# Mutational analysis of a minibinder against a Lactobacillus WYL domain protein

The starting design is a 67-residue minibinder with an N-terminal helix followed by a series of strands, and it finds no well-defined seat on its target, a WYL domain-containing protein from Lactobacillus. All structures and binding outcomes described here are computed predictions rather than measurements.

Target sequence: MQLRYYLHKFQKVEISINQDSLINRKELVTSFKQYETEYYQISYRCILTKEGEQKIQYNSYPRMNIIHDKGKIYLDGKYNRGELHYLVNYLISLGSNVKIIYPDELKESYLNQLKEIVQQYD

Starting design: MTLEEAVKMVPRIFRRLGVNTDNIVEKKGRGNYILFIGDYRIDVFYDPEDERVYRIDINYVPARYHQ

Predicted starting complex, target first:
């Protein structure tokens, strides 16, 4: 199955000539692009198994790249701190097929969520 | 981008651009989260399975054009 390209699209904001409109489409699009750039600044890296690589190719998360280097399979990406829990949940869905290398905040959040899951069986 | 982040982001951008954001009306549907900010309607389209946003539509819809 071919992956569909995932794209954020902003529809045209039709600004009337009258005095009621305060913004135009170009200004709006620029503001959204600037927000995305300023927020997706935190780099991360994981090691994947071959099964992990296959799972990501069928159900990927945006801004992920798979890199093969010296017999290891790396997952590199970027995230915003506000998306930390979403990324953690995604990585948990990979099971034992992922090992987080950095950053420590991602690793710690991942491990804490696993601890909470285990605690349901106390 | 998650739905939670997008819903926070949109009002911040509109406020920075000078639009009054004091009286936002929001409606969450399955796969579509709608915000009304001033004369703008914003549709945030998301995947209900993981609440990941894939499209944001912004329309300028002042009341005089709804006749």
């Amino acid at each position: 199955m071919q992956l569909r390209y995932y794209l954020h699209k902003f529809q045209k904001v039709e600004i009337s000539i009258n005095q009621d409109s305060l913004i135009n489409r170009k200004e709006l699009v620029t503001s959204f692009k600037q927000y995305e750039t300023e927020y997706y600044q935190i780099s991360y890296r994981c090691i994947l198994t071959k099964e992990g690589e296959q799972k990501i190719q069928y159900n990927s998360y945006p801004r992920m790249n798979i890199i093969h280097d010296k017999g290891k399979i790396y997952l590199d990406g970027k995230y915003n701190r506000g998306e930390l829990h979403y990324l953690v949940n995604y990585l948990i869905s990979l099971g034992s097929n992922v090992k987080i290398i950095y950053p420590d905040e991602l690793k710690e959040s991942y491990l804490n969520q696993l601890k909470e899951i285990v605690q349901q069986y106390d | 981008m998650t739905l939670e982040e997008a819903v926070k982001m949109v009002p911040r951008i509109f406020r920075r651009l000078g639009v009054n954001t004091d009286n936002i009306v929001e409606k969450k549907g399955r796969g579509n989260y709608i915000l009304f900010i001033g004369d703008y309607r914003i549709d945030v389209f998301y995947d209900p399975e993981d609440e990941r946003v894939y499209r944001i539509d912004i329309n300028y819809v002042p009341a005089r054009y709804h006749q």

Each candidate is built from, and compared with, the working design, meaning the best design so far. Mutations are always in the binder.

## Isoleucine 13 to leucine

Engineered into the starting design, the isoleucine 13 to leucine mutation loosens predicted binding. The exchange moves a branch point in a side chain of the first helix, but neither version docks reliably, so no contact can explain the difference. Ile13 stays.

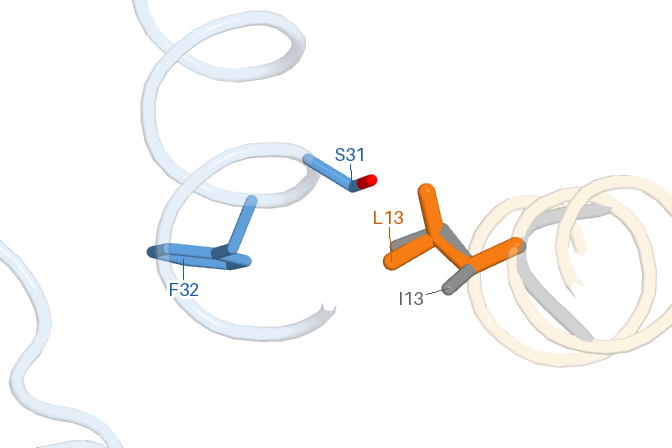
Isoleucine 13 to leucine near target Ser31 and Phe32, with the old binder laid onto the new pose, the old side chain gray, the new one orange and target residues blue. The close-ups each come from a single predicted structure, whose polar contacts are dashed; the text follows the consensus of the predictions, so the two can differ.

## Tyrosine 65 to arginine

Against the target, tyrosine 65 to arginine makes for a better predicted binder. The candidate adopts a definable pose, yet Arg65, in a loop near the binder's C-terminus, has no persistent partner on the target. The benefit of this positive charge in place of a ring may therefore be indirect. The candidate becomes the working design.

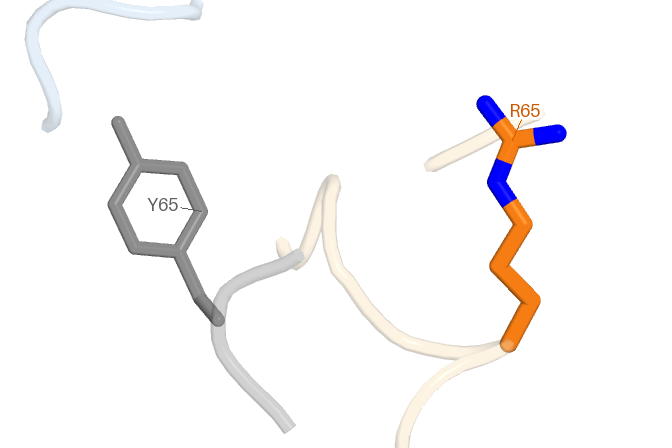
Tyrosine 65 to arginine, with the old binder laid onto the new pose and no target residue near enough to draw.

## Glutamate 5 to arginine

What glutamate 5 to arginine does is sharply reduce predicted binding. Glu5, in the first helix, rests against target Tyr39, whereas with the charge reversed the binder can no longer be placed reliably. The contacts do not reveal why, and the candidate is set aside.

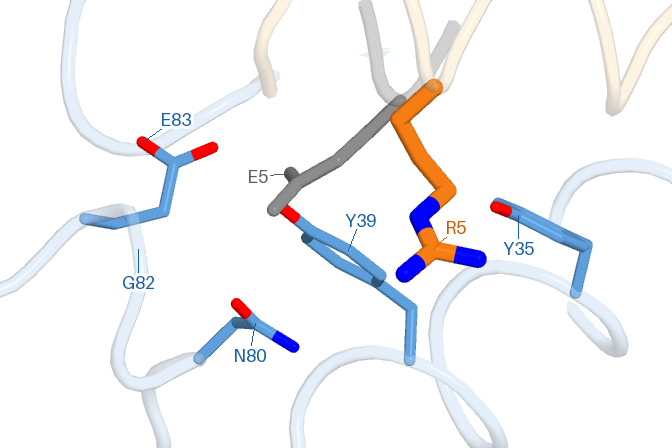
Glutamate 5 to arginine, with target Tyr35, Tyr39 and Glu83 among the residues drawn.

## Glutamate 5 to arginine with arginine 52 to methionine

Introduced together, glutamate 5 to arginine and arginine 52 to methionine greatly tighten predicted binding. Binder Arg5 now lies against target Tyr35 as well as Tyr39. The former loop residue Arg52 forms a salt bridge with target Glu83, hydrogen-bonds to target Tyr61, and touches both that ring and target Tyr86. Met52 gives up the polar bonds and simply fits against Glu83 and Tyr86, while binder Thr2 loses contact with Tyr86.

Only Met52 separates this candidate from the preceding one, so it accounts for the turnaround when Arg5 is present; its effect alone is untested. A flexible, uncharged side chain plausibly suits this patch because it costs less to remove from water. Both mutations are carried forward.

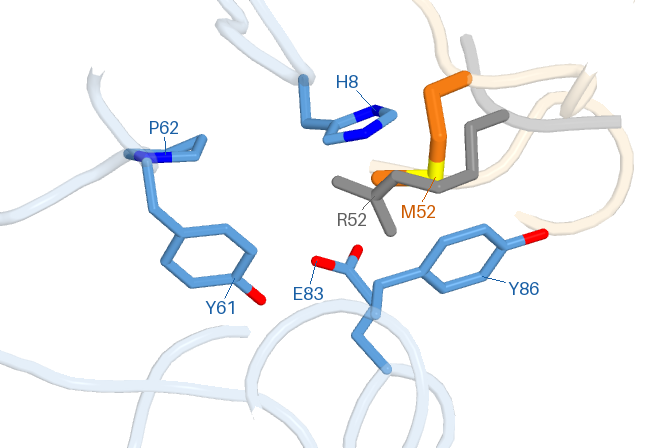
Arginine 52 to methionine, with target Tyr61, Glu83 and Tyr86 among the residues drawn.

## Methionine 9 to tyrosine

Methionine 9 to tyrosine makes for a far worse binder in the prediction. Met9 extends from the first helix to target Phe32 and Tyr35, and with tyrosine the complex loses its defined arrangement. Methionine can probably bend around these rings in a way that a rigid aromatic group cannot. Met9 is retained.

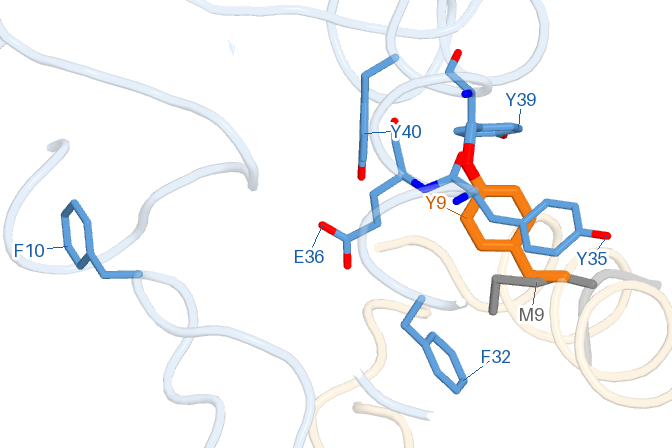
Methionine 9 to tyrosine amid target residues including Phe32, Tyr35, Glu36 and Tyr39.

## Phenylalanine 14 to asparagine

The effect of phenylalanine 14 to asparagine is a large drop in predicted binding. Phe14, also in the first helix, covers target Ile23 and Leu28, while the asparagine candidate has no dependable pose. A small polar amide is presumably a poor partner for these aliphatic side chains, and Phe14 stays.

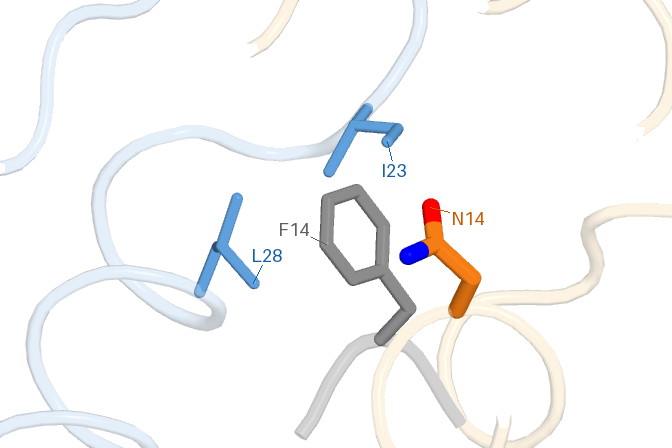
Phenylalanine 14 to asparagine beside target Ile23 and Leu28.

## Arginine 15 to lysine

Built into the working design, the arginine 15 to lysine mutation roughly preserves predicted binding. Neither side chain engages the target consistently from this helical position, and the positive charge is conserved, which fits the neutral result. The mutation is not adopted.

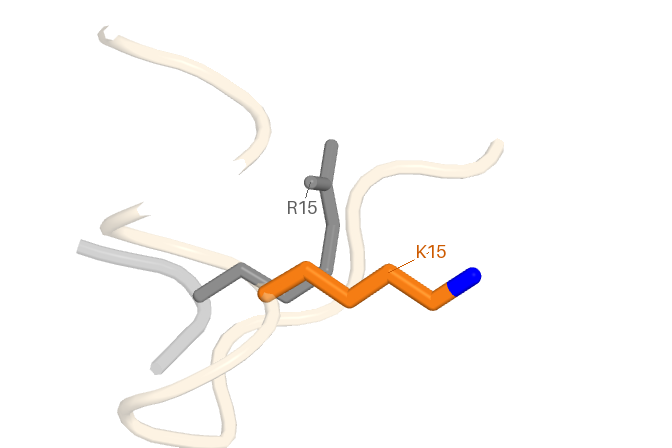
Arginine 15 to lysine, with no target residue close enough to be shown.

## Leucine 17 to phenylalanine with tyrosine 40 to asparagine

Together, leucine 17 to phenylalanine and tyrosine 40 to asparagine make for a worse predicted binder. In the helix, Phe17 keeps the contacts of Leu17 with target Ile23 and Leu28 and adds target Glu27 and Ser31. On the third strand, binder Tyr40 hydrogen-bonds to target Ser21 and the backbone of Ile23 while also packing against Ile23; the shorter Asn40 only grazes them. Binder Val19 and Ile56 also lose contact with target Ile23 and Phe32, respectively.

The lost reach of the tyrosine may outweigh the added packing, or the larger Phe17 may push its neighbours away. The two effects cannot be separated, and neither mutation is kept.

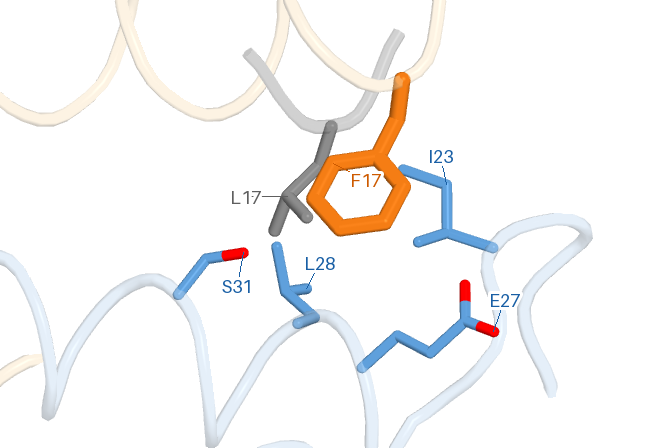
Leucine 17 to phenylalanine with target Ile23, Glu27, Leu28 and Ser31.

## Arginine 5 to glutamine

What arginine 5 to glutamine does is reduce computed binding. Gln5 still lies against target Tyr39, but a hydrogen bond to target Tyr35 replaces the arginine's packing on that residue. In this background, a long cationic side chain spanning both rings appears to be worth more than the added bond. Arg5 remains.

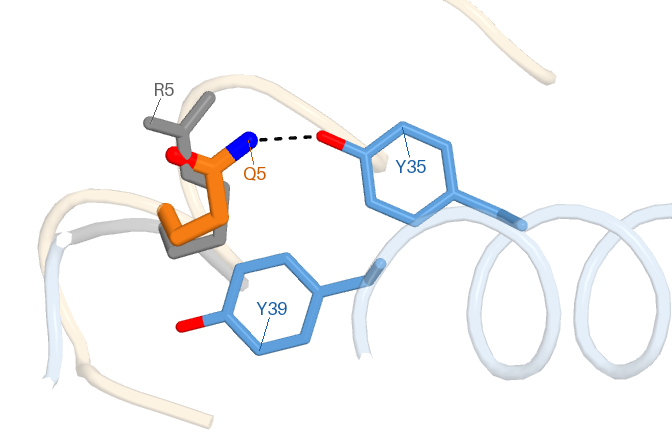
Arginine 5 to glutamine beside target Tyr35 and Tyr39.

## Arginine 5 to tryptophan with isoleucine 56 to phenylalanine

Engineered as a pair, arginine 5 to tryptophan and isoleucine 56 to phenylalanine loosen predicted binding. Trp5 touches target Tyr39 but no longer Tyr35. On the fourth strand, Phe56 retains the isoleucine's contact with target Phe32, reaches target Tyr5 and Leu7, and forms a main-chain hydrogen bond with that tyrosine.

Elsewhere, binder Met1 moves from target Tyr35 to Glu36, binder Thr2 gains a backbone hydrogen bond to target Tyr39, and binder Ile13 meets Tyr35. Binder Tyr60 loses its hydrogen bond to the backbone of target Asp20. New contacts evidently need not add up to a better interface, although neither mutation can be blamed individually. Both are discarded.

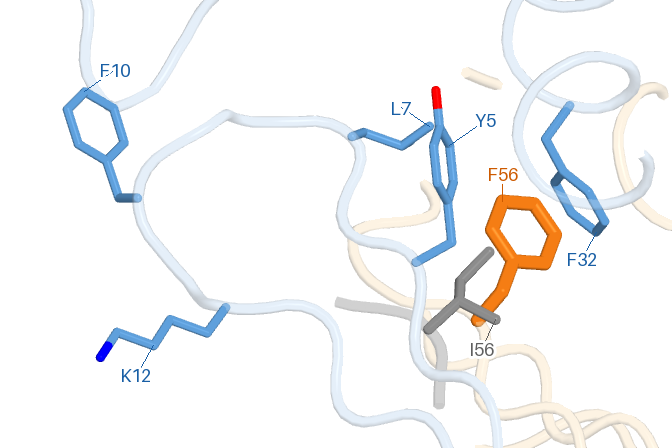
Isoleucine 56 to phenylalanine, with target Tyr5, Leu7 and Phe32 among the residues drawn.

## Isoleucine 58 to lysine

Against the target, isoleucine 58 to lysine yields a much poorer predicted binder. Ile58, on the fourth strand, sits against target Leu28 and Phe32, and with lysine no reliable docking emerges. The likely cause is the cost of burying a charge on a hydrophobic surface. Ile58 is kept.

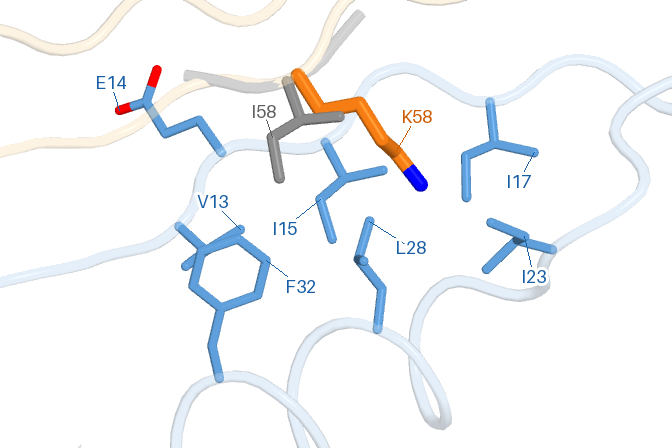
Isoleucine 58 to lysine, with the candidate laid onto the earlier pose near target residues including Ile23, Leu28 and Phe32.

## Phenylalanine 14 to methionine

The result of phenylalanine 14 to methionine is a steep fall in predicted binding. The ring's packing on target Ile23 and Leu28 again gives way to an uncertain pose. Since both methionine and asparagine fail here, hydrophobicity alone seems insufficient, and the size and shape of the ring probably matter. The working design is unchanged.

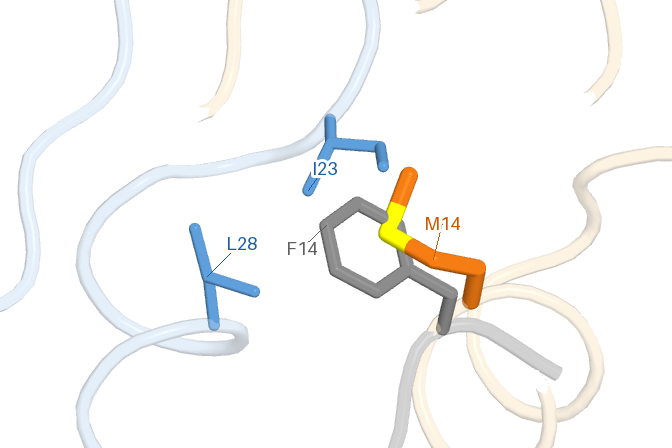
Phenylalanine 14 to methionine beside target Ile23 and Leu28.

## Tyrosine 54 to glutamate with asparagine 59 to phenylalanine

Placed in the working design, tyrosine 54 to glutamate and asparagine 59 to phenylalanine greatly loosen predicted binding. Neither fourth-strand position has a lasting target contact before or after. Nevertheless, the binder shifts, and its Tyr60 loses the hydrogen bond to the backbone of target Asp20 while gaining contact with target Leu22. An indirect effect through the strand is possible, but cannot be assigned to either mutation. The pair is dropped.

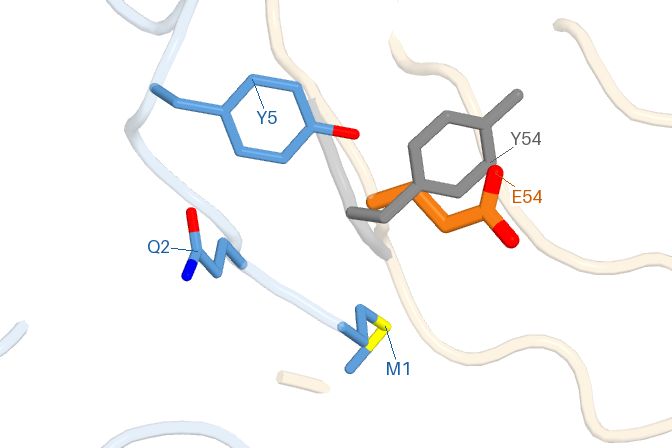
Tyrosine 54 to glutamate near target Met1, Gln2 and Tyr5, with the old binder laid onto the new pose.

## Arginine 55 to asparagine

Arginine 55 to asparagine makes for an essentially unchanged binder in the prediction. Arg55, on the fourth strand, has no consistent partner in this complex, and Asn55 merely brushes target Lys9. Binder Leu17 adds a contact with target Glu27 without evident benefit, so Arg55 stays.

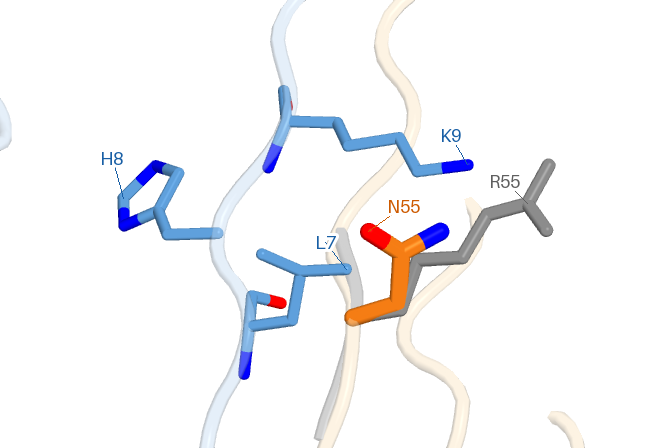
Arginine 55 to asparagine near target Leu7, His8 and Lys9, with the old binder laid onto the new pose.

## Valine 44 to isoleucine

What valine 44 to isoleucine does is boost predicted binding. Neither residue maintains contact with the target from this third-strand position, and binder Tyr60 even loses its hydrogen bond to the backbone of target Asp20. The contacts thus leave the gain unexplained, though the extra carbon may improve packing within the binder. The candidate becomes the working design.

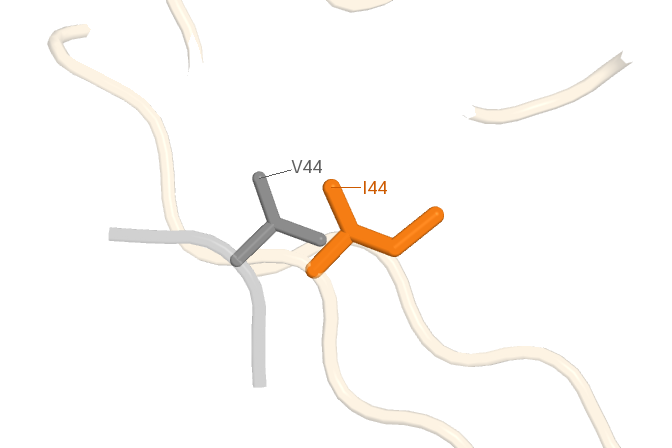
Valine 44 to isoleucine, with no target residue near enough to appear.

## Methionine 9 to tyrosine in the Ile44 background

Engineered into the updated working design, methionine 9 to tyrosine severely weakens predicted binding. As before, the methionine's fit against target Phe32 and Tyr35 is replaced by an ill-defined complex. The repetition supports the inference that this site accommodates a pliable side chain more readily than a bulky ring. Met9 is kept.

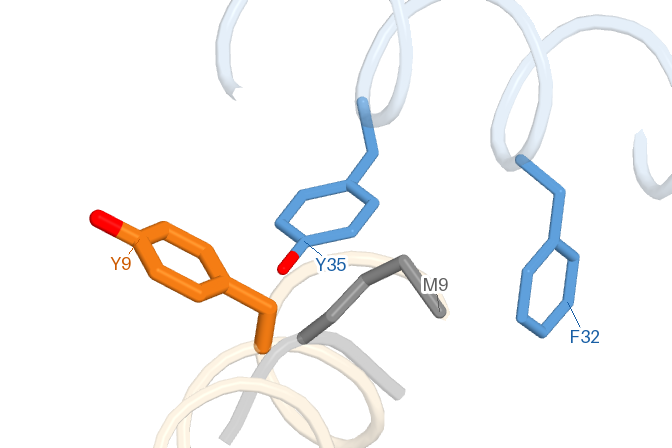
Methionine 9 to tyrosine beside target Phe32 and Tyr35.

## Arginine 12 to phenylalanine with tyrosine 60 to leucine

Arginine 12 to phenylalanine and tyrosine 60 to leucine together give a binder of about the same predicted strength. In the helix, Phe12 settles against target Tyr35, which Arg12 only skims. On the fourth strand, Leu60 trades the tyrosine's packing on target Asp20 and Ser21 for a main-chain hydrogen bond with target Met1. Binder Thr2 also gains packing against target Glu83. Gains and losses may cancel, or each may be minor; neither mutation is carried forward.

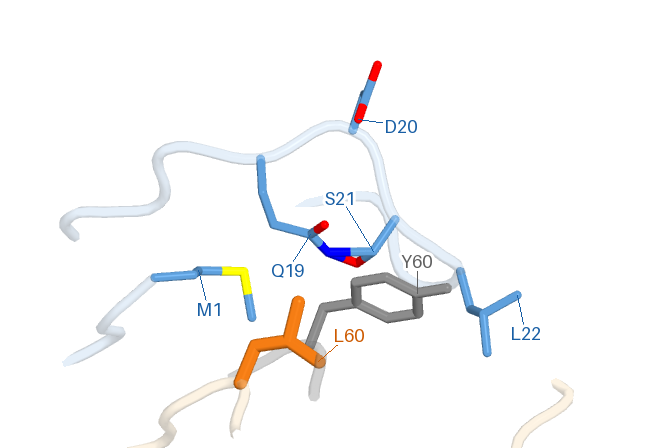
Tyrosine 60 to leucine, with target Met1, Asp20 and Ser21 among the residues drawn.

## Isoleucine 13 to leucine in the Ile44 background

The effect of isoleucine 13 to leucine in this background is a large reduction in predicted binding. Leu13 touches target Ser31 and Phe32, as Ile13 does, but the binder moves. Its Val10 and Ile58 both come away from Phe32, while its Thr2 gains packing on target Glu83. Leucine fares worse in both backgrounds, suggesting that isoleucine's branching matters, here perhaps by letting neighbouring side chains close around Phe32. Ile13 is retained.

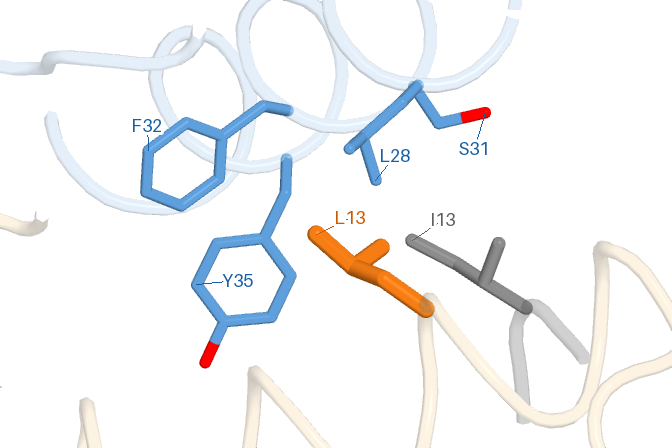
Isoleucine 13 to leucine with target Leu28, Ser31, Phe32 and Tyr35.

## The resulting design and the preferences of the target

The best design overall combines glutamate 5 to arginine, valine 44 to isoleucine, arginine 52 to methionine and tyrosine 65 to arginine. It is predicted to bind far better than the starting design, although confidence in its modelled interface is only moderate.

Final design: MTLERAVKMVPRIFRRLGVNTDNIVEKKGRGNYILFIGDYRIDIFYDPEDEMVYRIDINYVPARRHQ

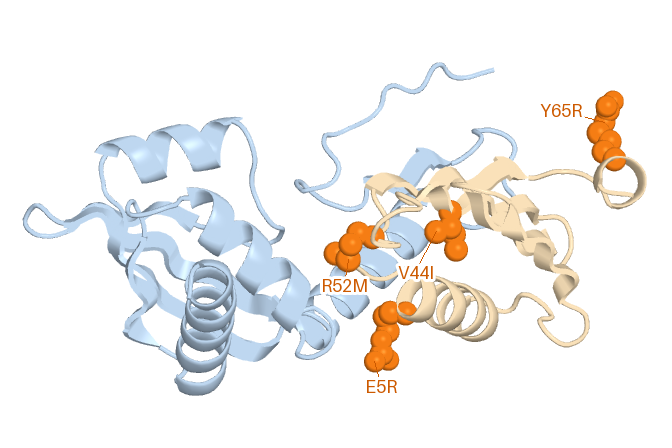
The whole final complex, with the target pale blue, the binder pale orange and side chains that differ from the start as orange spheres.

The predictions favor a closely fitted hydrophobic face over target Ile23, Leu28, Phe32 and Tyr35. On the binder, this means a flexible methionine at position 9, a beta-branched isoleucine at 13, an aromatic ring at 14 and a nonpolar side chain at 58, supported by Val10, Leu17, Val19 and Ile56.

Around this centre, they favor arginine at binder position 5, lying across target Tyr35 and Tyr39, provided that it is accompanied by Met52 against target Glu83 and Tyr86. Binder Tyr40 also seems worth keeping, since in the final model it hydrogen-bonds to the backbone of target Leu22 and Ile23. Backbone hydrogen bonds from the binder's N-terminus to target Tyr40 and Glu83, and a salt bridge from binder Asp57 to target Arg4, add polar contacts whose value is untested. Binder Ile44 and Arg65 are favored despite lacking persistent target contacts.

The predictions disfavor charge or polarity in the hydrophobic centre, a tyrosine at position 9, and even the conservative replacements tried at 13 and 14. Adding aromatic bulk brings no net gain in any combination examined, so preserving the fit around target Leu28 and Phe32 appears more valuable than reaching for additional contacts.